# Designing a minibinder for ParE

The target is the plasmid stabilization system protein ParE from Cytophagales. Its binding site spans helices, strands and loops, mixing nonpolar patches with charged side chains.

Target sequence: MVSRIIEWSPRARNEFDKIVAYLINKWGKSSAIKFINRVEEVLAHISKSPNIYPQSGQRKHVRRCVVAKQVSLYFKVDELKIELVTFFDTRLNPSKKKL

Starting binder, 85 residues: MTEIEKFMEEFIYDLLGAATYTPFEPDNPDKSMMSEEEAEKIFKDEVKAQIKNNTSFSKDDVKYLKKNYDKYLKKFMKEHKKRRQ

Predicted starting complex, target first:
């Protein structure tokens, strides 16, 4: 069994870093570590079973995983890799519509 | 176990993680974790998304999910309640 490589887009990295920074500032380092660990768990599951996540709207190959209340991860599945497109967090992006 | 049954086990496992995880307000988990009402809504919405968007499902798979929806919802909600303890 071969797991796909996880590849972070610049947008996904930036949005992830914003969430981590928010958690450090608001709730402290331990809360941010819990989020990082949750994301690592999610990425492992996506690598193993990417097809259980629904396609997001009309775009082929873009899928969505609900990570937590108000946080979703959008990603693409390729033969050799999983490309993280963005995280969407409604707490950090009030009034914005999800992707 | 059938492929659709295996799919639903993995689907529920992942969705439970999302429904019970609470990094944003650790001192007030009821505001951060999905309530029972929110968990039920997300389960319904995500099953609808699978039926609409999962092109690997046959017509029989969709029929199976619609027929067995209440069974899987009950399983999900039971596990959600246990994890909130």

All structures and shifts in binding described here come from computation, and none has been checked by experiment. Each round compares a variant with the parent sequence, the best design up to that point. Substitutions are always in the binder.

## The loops and first helix

Round 1. What does Thr55 to Ser do?

Prediction: The variant comes out behind, and the model cannot place it reliably. Thr55, in the loop after the binder's second helix, has no lasting target contact, so the contacts do not explain the loss.

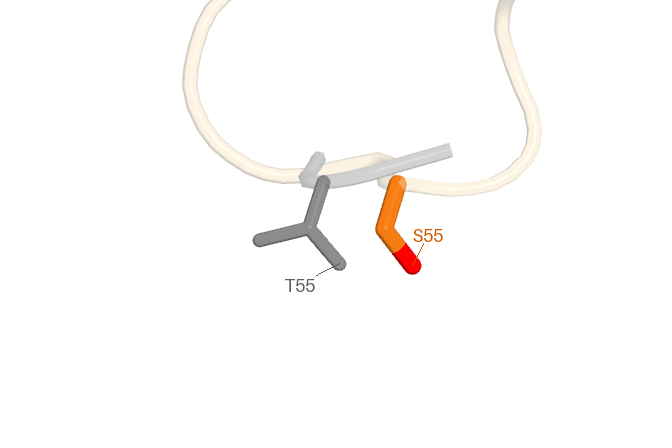
Thr55 to Ser, with the old side chain gray and the new one orange; target residues, blue in close-ups, are too distant to appear here. Only one of the repeated predictions is pictured each time, with dashes for its possible hydrogen bonds; only those that persist from model to model count as bonds in the text.

Round 2. How do Glu10 to Asn and Ala18 to Gly fare together?

Prediction: They fall far behind, with an uncertain binding arrangement. In the parent's first helix, Glu10 hydrogen-bonds to target Ser49 and lies against target Ile52, while Ala18 meets target Val66. Shorter side chains may lose this fit, and glycine may loosen the helix.

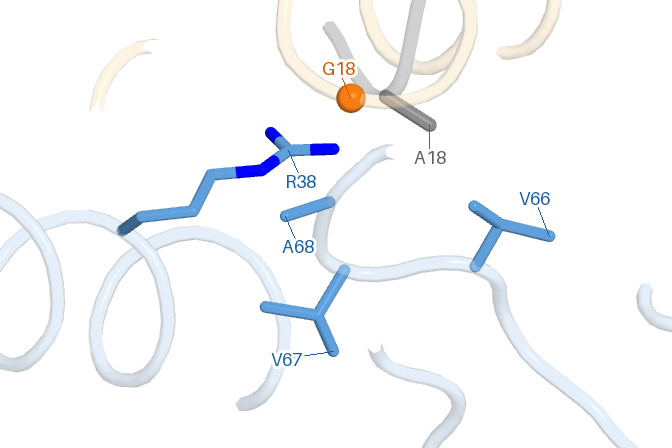
Ala18 to Gly, with target Arg38, Val66, Val67 and Ala68.

Round 3. What follows from Pro23 to Gln, in the loop between the helices?

Prediction: Modelled binding is about the same, and Pro23 stays. Contact with target Phe35 gives way to contact with target Lys34 and a backbone hydrogen bond to target Ser31, while binder Phe24 loses target Tyr22. These changes may offset one another.

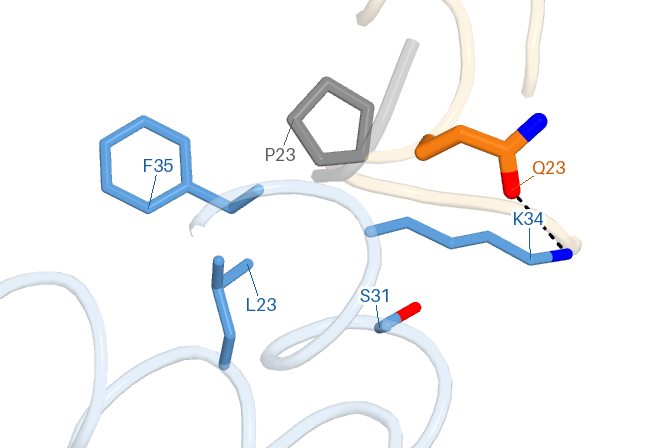
Pro23 to Gln, with target Ser31, Lys34 and Phe35.

Round 4. Does Glu10 to Asp change the outlook?

Prediction: It is predicted to diminish binding, and no dependable complex emerges. Aspartate keeps the charge but is one carbon shorter, so reaching target Ser49 and Ile52 may matter more than being acidic.

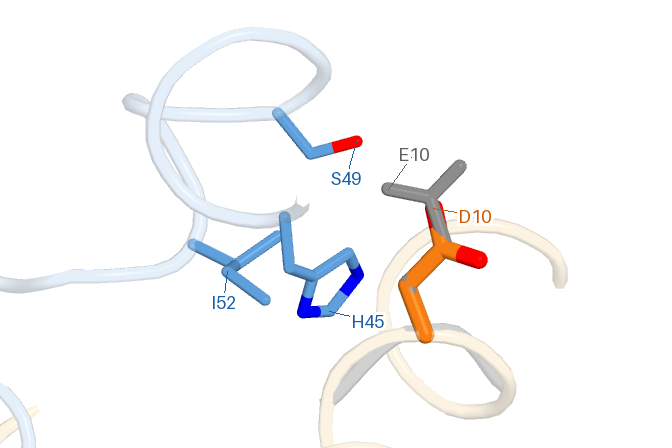
Glu10 to Asp, with target His45, Ser49 and Ile52.

## Around the second helix

Round 5. What is the effect of Glu38 to Val?

Prediction: The variant is far less likely to bind, by the model, and its placement is unclear. Glu38 forms a salt bridge with target Lys69. Valine cannot supply that charge pairing, which probably contributes to the loss.

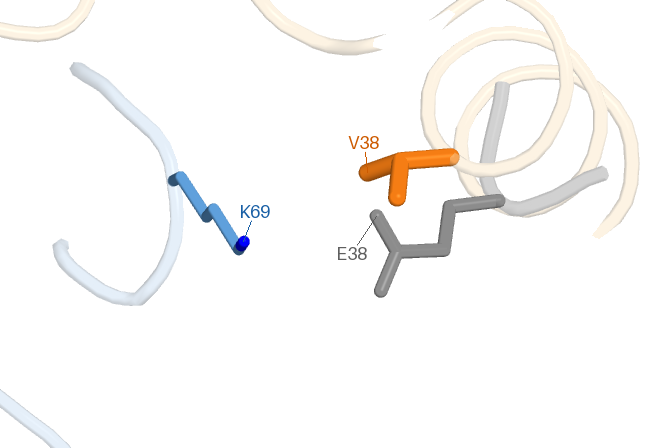
Glu38 to Val, with target Lys69.

Round 6. What happens with Lys31 to Trp plus Ala49 to Trp?

Prediction: The pair comes out far behind, without a reliable docking position. In the parent, the loop backbone at Lys31 hydrogen-bonds to target Lys69, and Ala49 rests against target Pro54. Tryptophan's bulk could disturb either site.

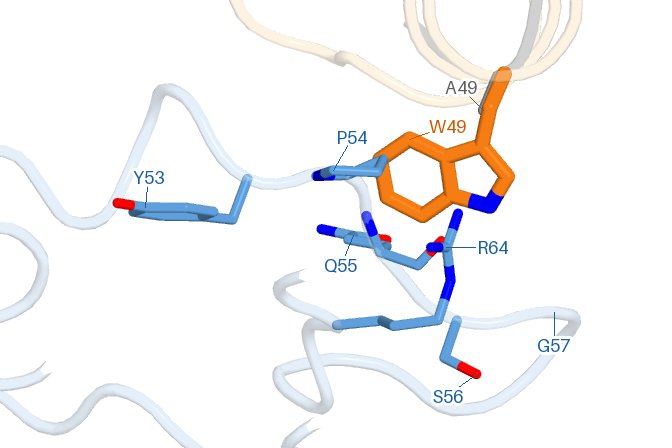
Ala49 to Trp, overlaid on the parent's pose, with target Tyr53, Pro54, Gln55 and Arg64.

Round 7. Where do Glu38 to Arg and Glu46 to Asp leave the design?

Prediction: Expected binding drops sharply, and the complex is unresolved. The parent's Glu38 and Glu46 form salt bridges with target Lys69 and Arg64, respectively. Arginine may repel the lysine, and aspartate may fall short of its partner, though their effects cannot be separated.

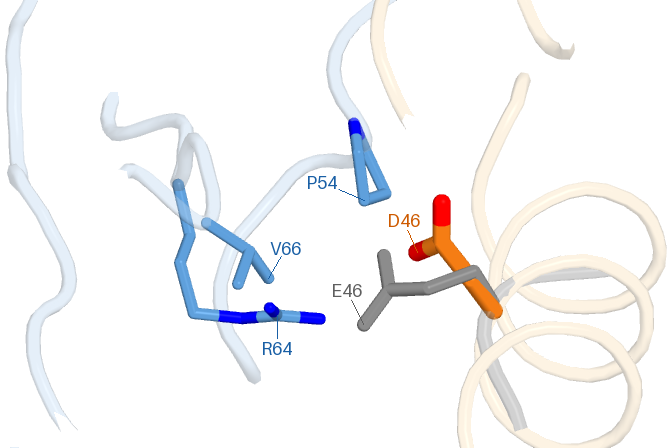
Glu46 to Asp, overlaid on the parent's pose, with target Pro54, Arg64 and Val66.

## The loop between the helices

Round 8. How does Phe24 to Gln fare?

Prediction: It comes out ahead and becomes the parent sequence. Phenylalanine contacts target Ile19, Tyr22, Leu23, Val71, Asp89 and Arg91, with a backbone hydrogen bond to target Trp27. Glutamine simply lies against that tryptophan, which binder Glu25 and Pro26 no longer touch, and binder Asp14 gains contact with target Ile52. Accommodating the ring may have strained the loop.

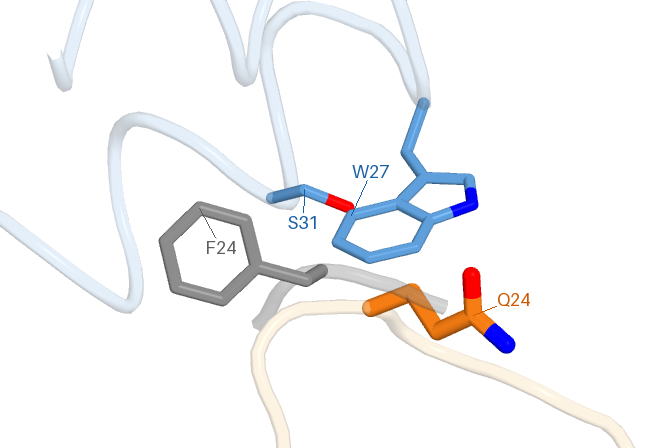
Phe24 to Gln, with the old binder overlaid on the new pose beside target Trp27 and Ser31.

Round 9. What about Tyr21 to Phe with Glu25 to Asp?

Prediction: Binding is far less likely, by the model, which finds no trustworthy arrangement. In the parent, Tyr21 sits among target Lys34, Phe35, Arg38 and Ala68, and Glu25 touches target Ser30. Either the tyrosine hydroxyl or the glutamate's length could matter.

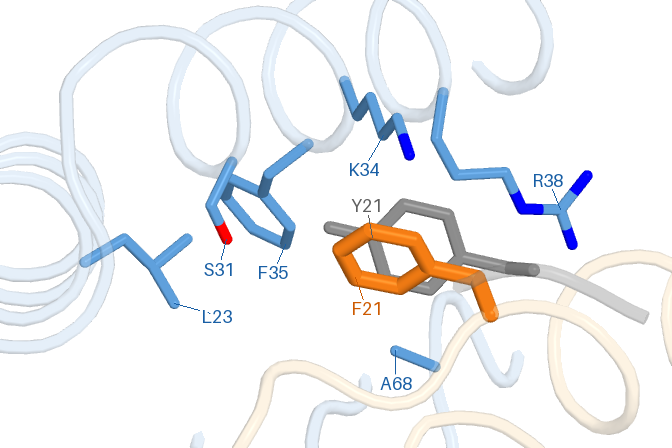
Tyr21 to Phe, with target Lys34, Phe35, Arg38 and Ala68.

Round 10. What comes of Tyr13 to Ser and Gln24 to Tyr?

Prediction: This variant lands far behind. Tyr24 contacts target Tyr22, Leu23 and Trp27 and hydrogen-bonds to target Asp89 and Arg91, but Ser13, in the first helix, loses the contact with target His45. That loss, the return of a ring at position 24, or both may outweigh the new contacts.

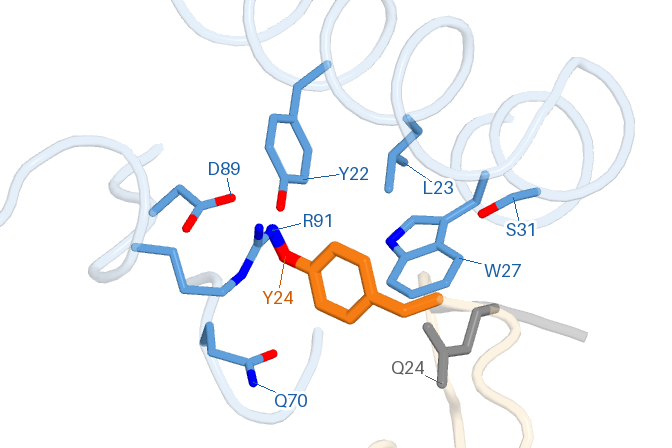
Gln24 to Tyr, with the old binder overlaid on the new pose beside target Tyr22, Leu23, Trp27, Asp89 and Arg91.

## The helix faces near target Ile52 and Val66

Round 11. How does the design respond to Phe7 to Arg and Phe11 to Met?

Prediction: Computed binding is greatly diminished, with no clear placement. Binder Phe7 leans on target Ile52, which Phe11 only grazes. A charged arginine probably suits that nonpolar surface poorly, although methionine may also alter the binder's own packing.

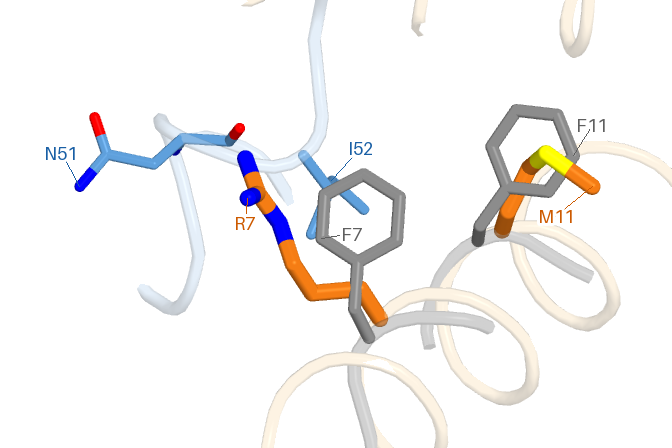
Phe7 to Arg and Phe11 to Met, overlaid on the parent's pose, with target Asn51 and Ile52.

Round 12. What do Asp14 to Glu and Ala49 to Ile do?

Prediction: They come out behind. Glu14 preserves the hydrogen bonds to target His45 and Tyr53, and Ile49 still meets target Pro54. Such similar contacts leave the decline unexplained, though the larger side chains may fit less comfortably.

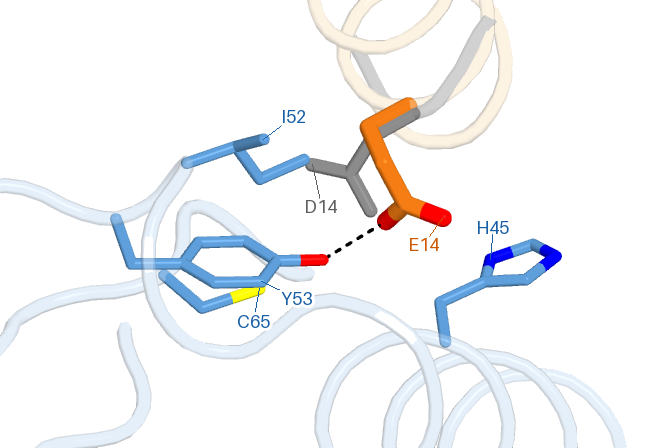
Asp14 to Glu, with target His45, Ile52 and Tyr53.

Round 13. How do Glu10 to Phe and Gln50 to His compare with the parent?

Prediction: Together they are predicted to boost binding, and both carry forward. Phe10 gives up a hydrogen bond but spreads across target His45, Lys48, Ser49 and Ile52. His50 keeps the hydrogen bond to target Ile52's backbone and extends its packing from target Pro54 to Ile52 and Tyr53. Broader coverage by the rings plausibly helps.

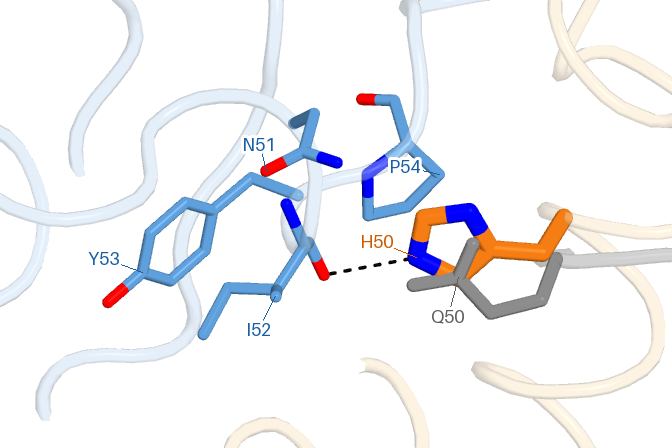
Gln50 to His, with target Ile52, Tyr53 and Pro54.

Round 14. What results from Ala18 to Gly with Glu46 to Val?

Prediction: The variant trails by a wide margin and cannot be positioned with confidence. It removes both the methyl group facing target Val66 and the charge paired with target Arg64. Either loss could be responsible.

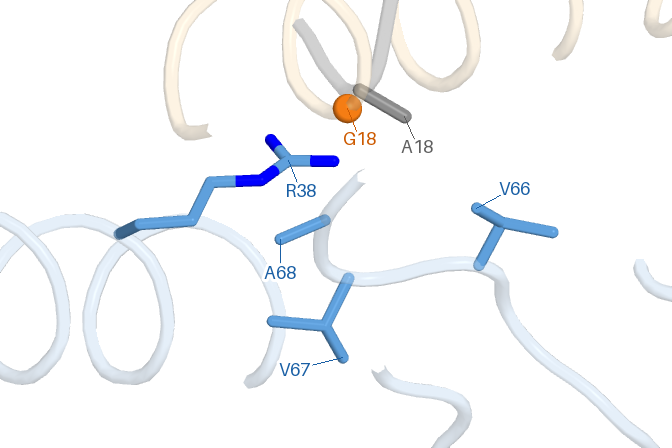
Ala18 to Gly, beside target Arg38, Val66, Val67 and Ala68.

## The loop after the second helix

Round 15. What happens when Thr55 to Ser accompanies Phe57 to Leu?

Prediction: The pair is more likely to bind, by the model, and enters the parent sequence. Neither old residue has a steady target contact, nor does Leu57, but Ser55 hydrogen-bonds to target Gln55 through backbone and side chain. Binder Asn53 also gains a backbone hydrogen bond to that glutamine. Since serine alone falls behind in an earlier parent, its effect seems to depend on Leu57 or the intervening substitutions.

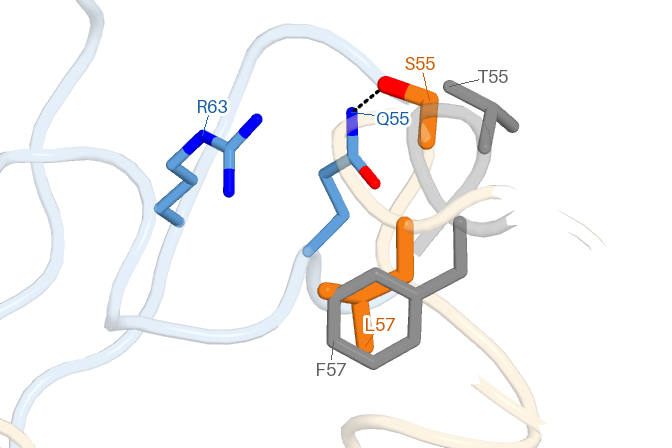
Thr55 to Ser and Phe57 to Leu, with target Gln55 and Arg63.

Round 16. What does Ser55 to Asn do?

Prediction: The result is roughly level, so serine stays. Asparagine keeps the hydrogen bonds to target Gln55 and also reaches target Arg63, while binder Phe7 loses contact with target Asn51. Either small polar residue appears to serve here.

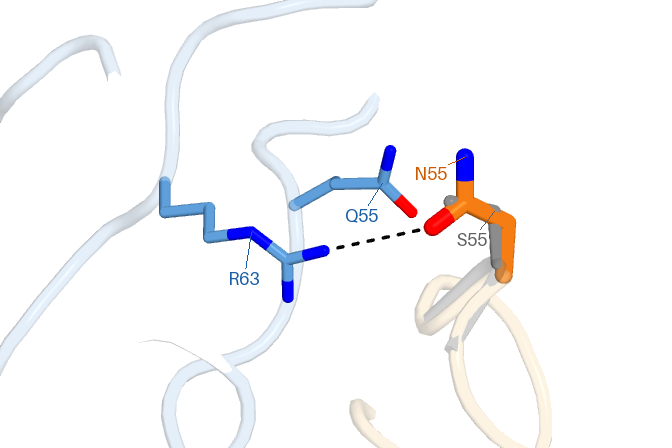
Ser55 to Asn, with target Gln55 and Arg63.

## Along the helices

Round 17. How do Lys6 to Glu and His50 to Gln fare?

Prediction: Expected binding is essentially unchanged, and the parent sequence stands. Position 6 makes no lasting target contact either way. Gln50 loses histidine's packing but retains the hydrogen bond to target Ile52's backbone. This suggests, without isolating it, that Phe10 matters more in round 13.

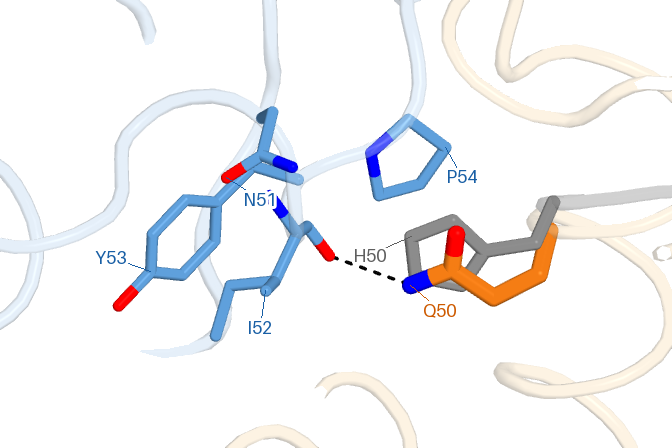
His50 to Gln, with target Ile52, Tyr53 and Pro54.

Round 18. What is the effect of Phe11 to Met plus Gly17 to Glu?

Prediction: The combination comes out far behind. Position 11 still only brushes target Ile52. Gly17 skims target Arg38, whereas Glu17 brings a negative charge near target Glu41, and binder Phe10 loses contact with target His45 and Lys48. Repulsion is a plausible cause, but Met11 may contribute.

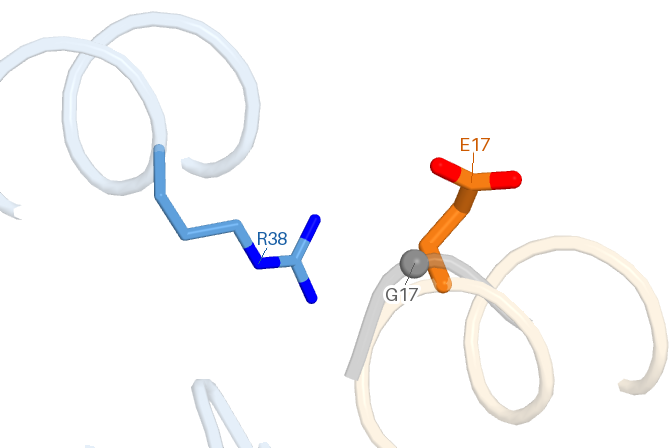
Gly17 to Glu, with target Arg38.

## The whole interface

The best design is the round 15 variant, far ahead of the start in the prediction. It carries Glu10 to Phe, Phe24 to Gln, Gln50 to His, Thr55 to Ser and Phe57 to Leu.

Final sequence: MTEIEKFMEFFIYDLLGAATYTPQEPDNPDKSMMSEEEAEKIFKDEVKAHIKNNSSLSKDDVKYLKKNYDKYLKKFMKEHKKRRQ

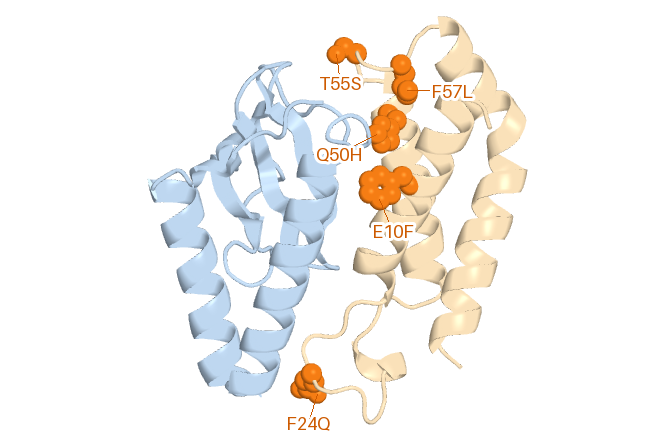
The final complex, with the target pale blue, the binder pale orange and side chains that differ from the start as orange spheres.

On the binder's first helix, the predictions favor aromatic residues at 7, 10 and 13, covering the target around His45 and Ile52. They also favor Asp14 for hydrogen bonds to target His45 and Tyr53, and Ala18 against target Val66. On the second helix, they favor glutamates at 38 and 46 opposite target Lys69 and Arg64, a small residue at 49, and histidine or glutamine at 50 to bond with the target backbone. In the binder's loops, they favor Tyr21, Gln24, and serine or asparagine at 55 alongside Leu57.

The predictions argue against shortening the side chain at 10, removing the acid at 38 or placing an aromatic ring at 24, however extensive its contacts look. Evidence from paired substitutions also cautions against arginine at 7, methionine at 11, an acid at 17, glycine at 18, a shorter or uncharged residue at 46 and bulk at 49.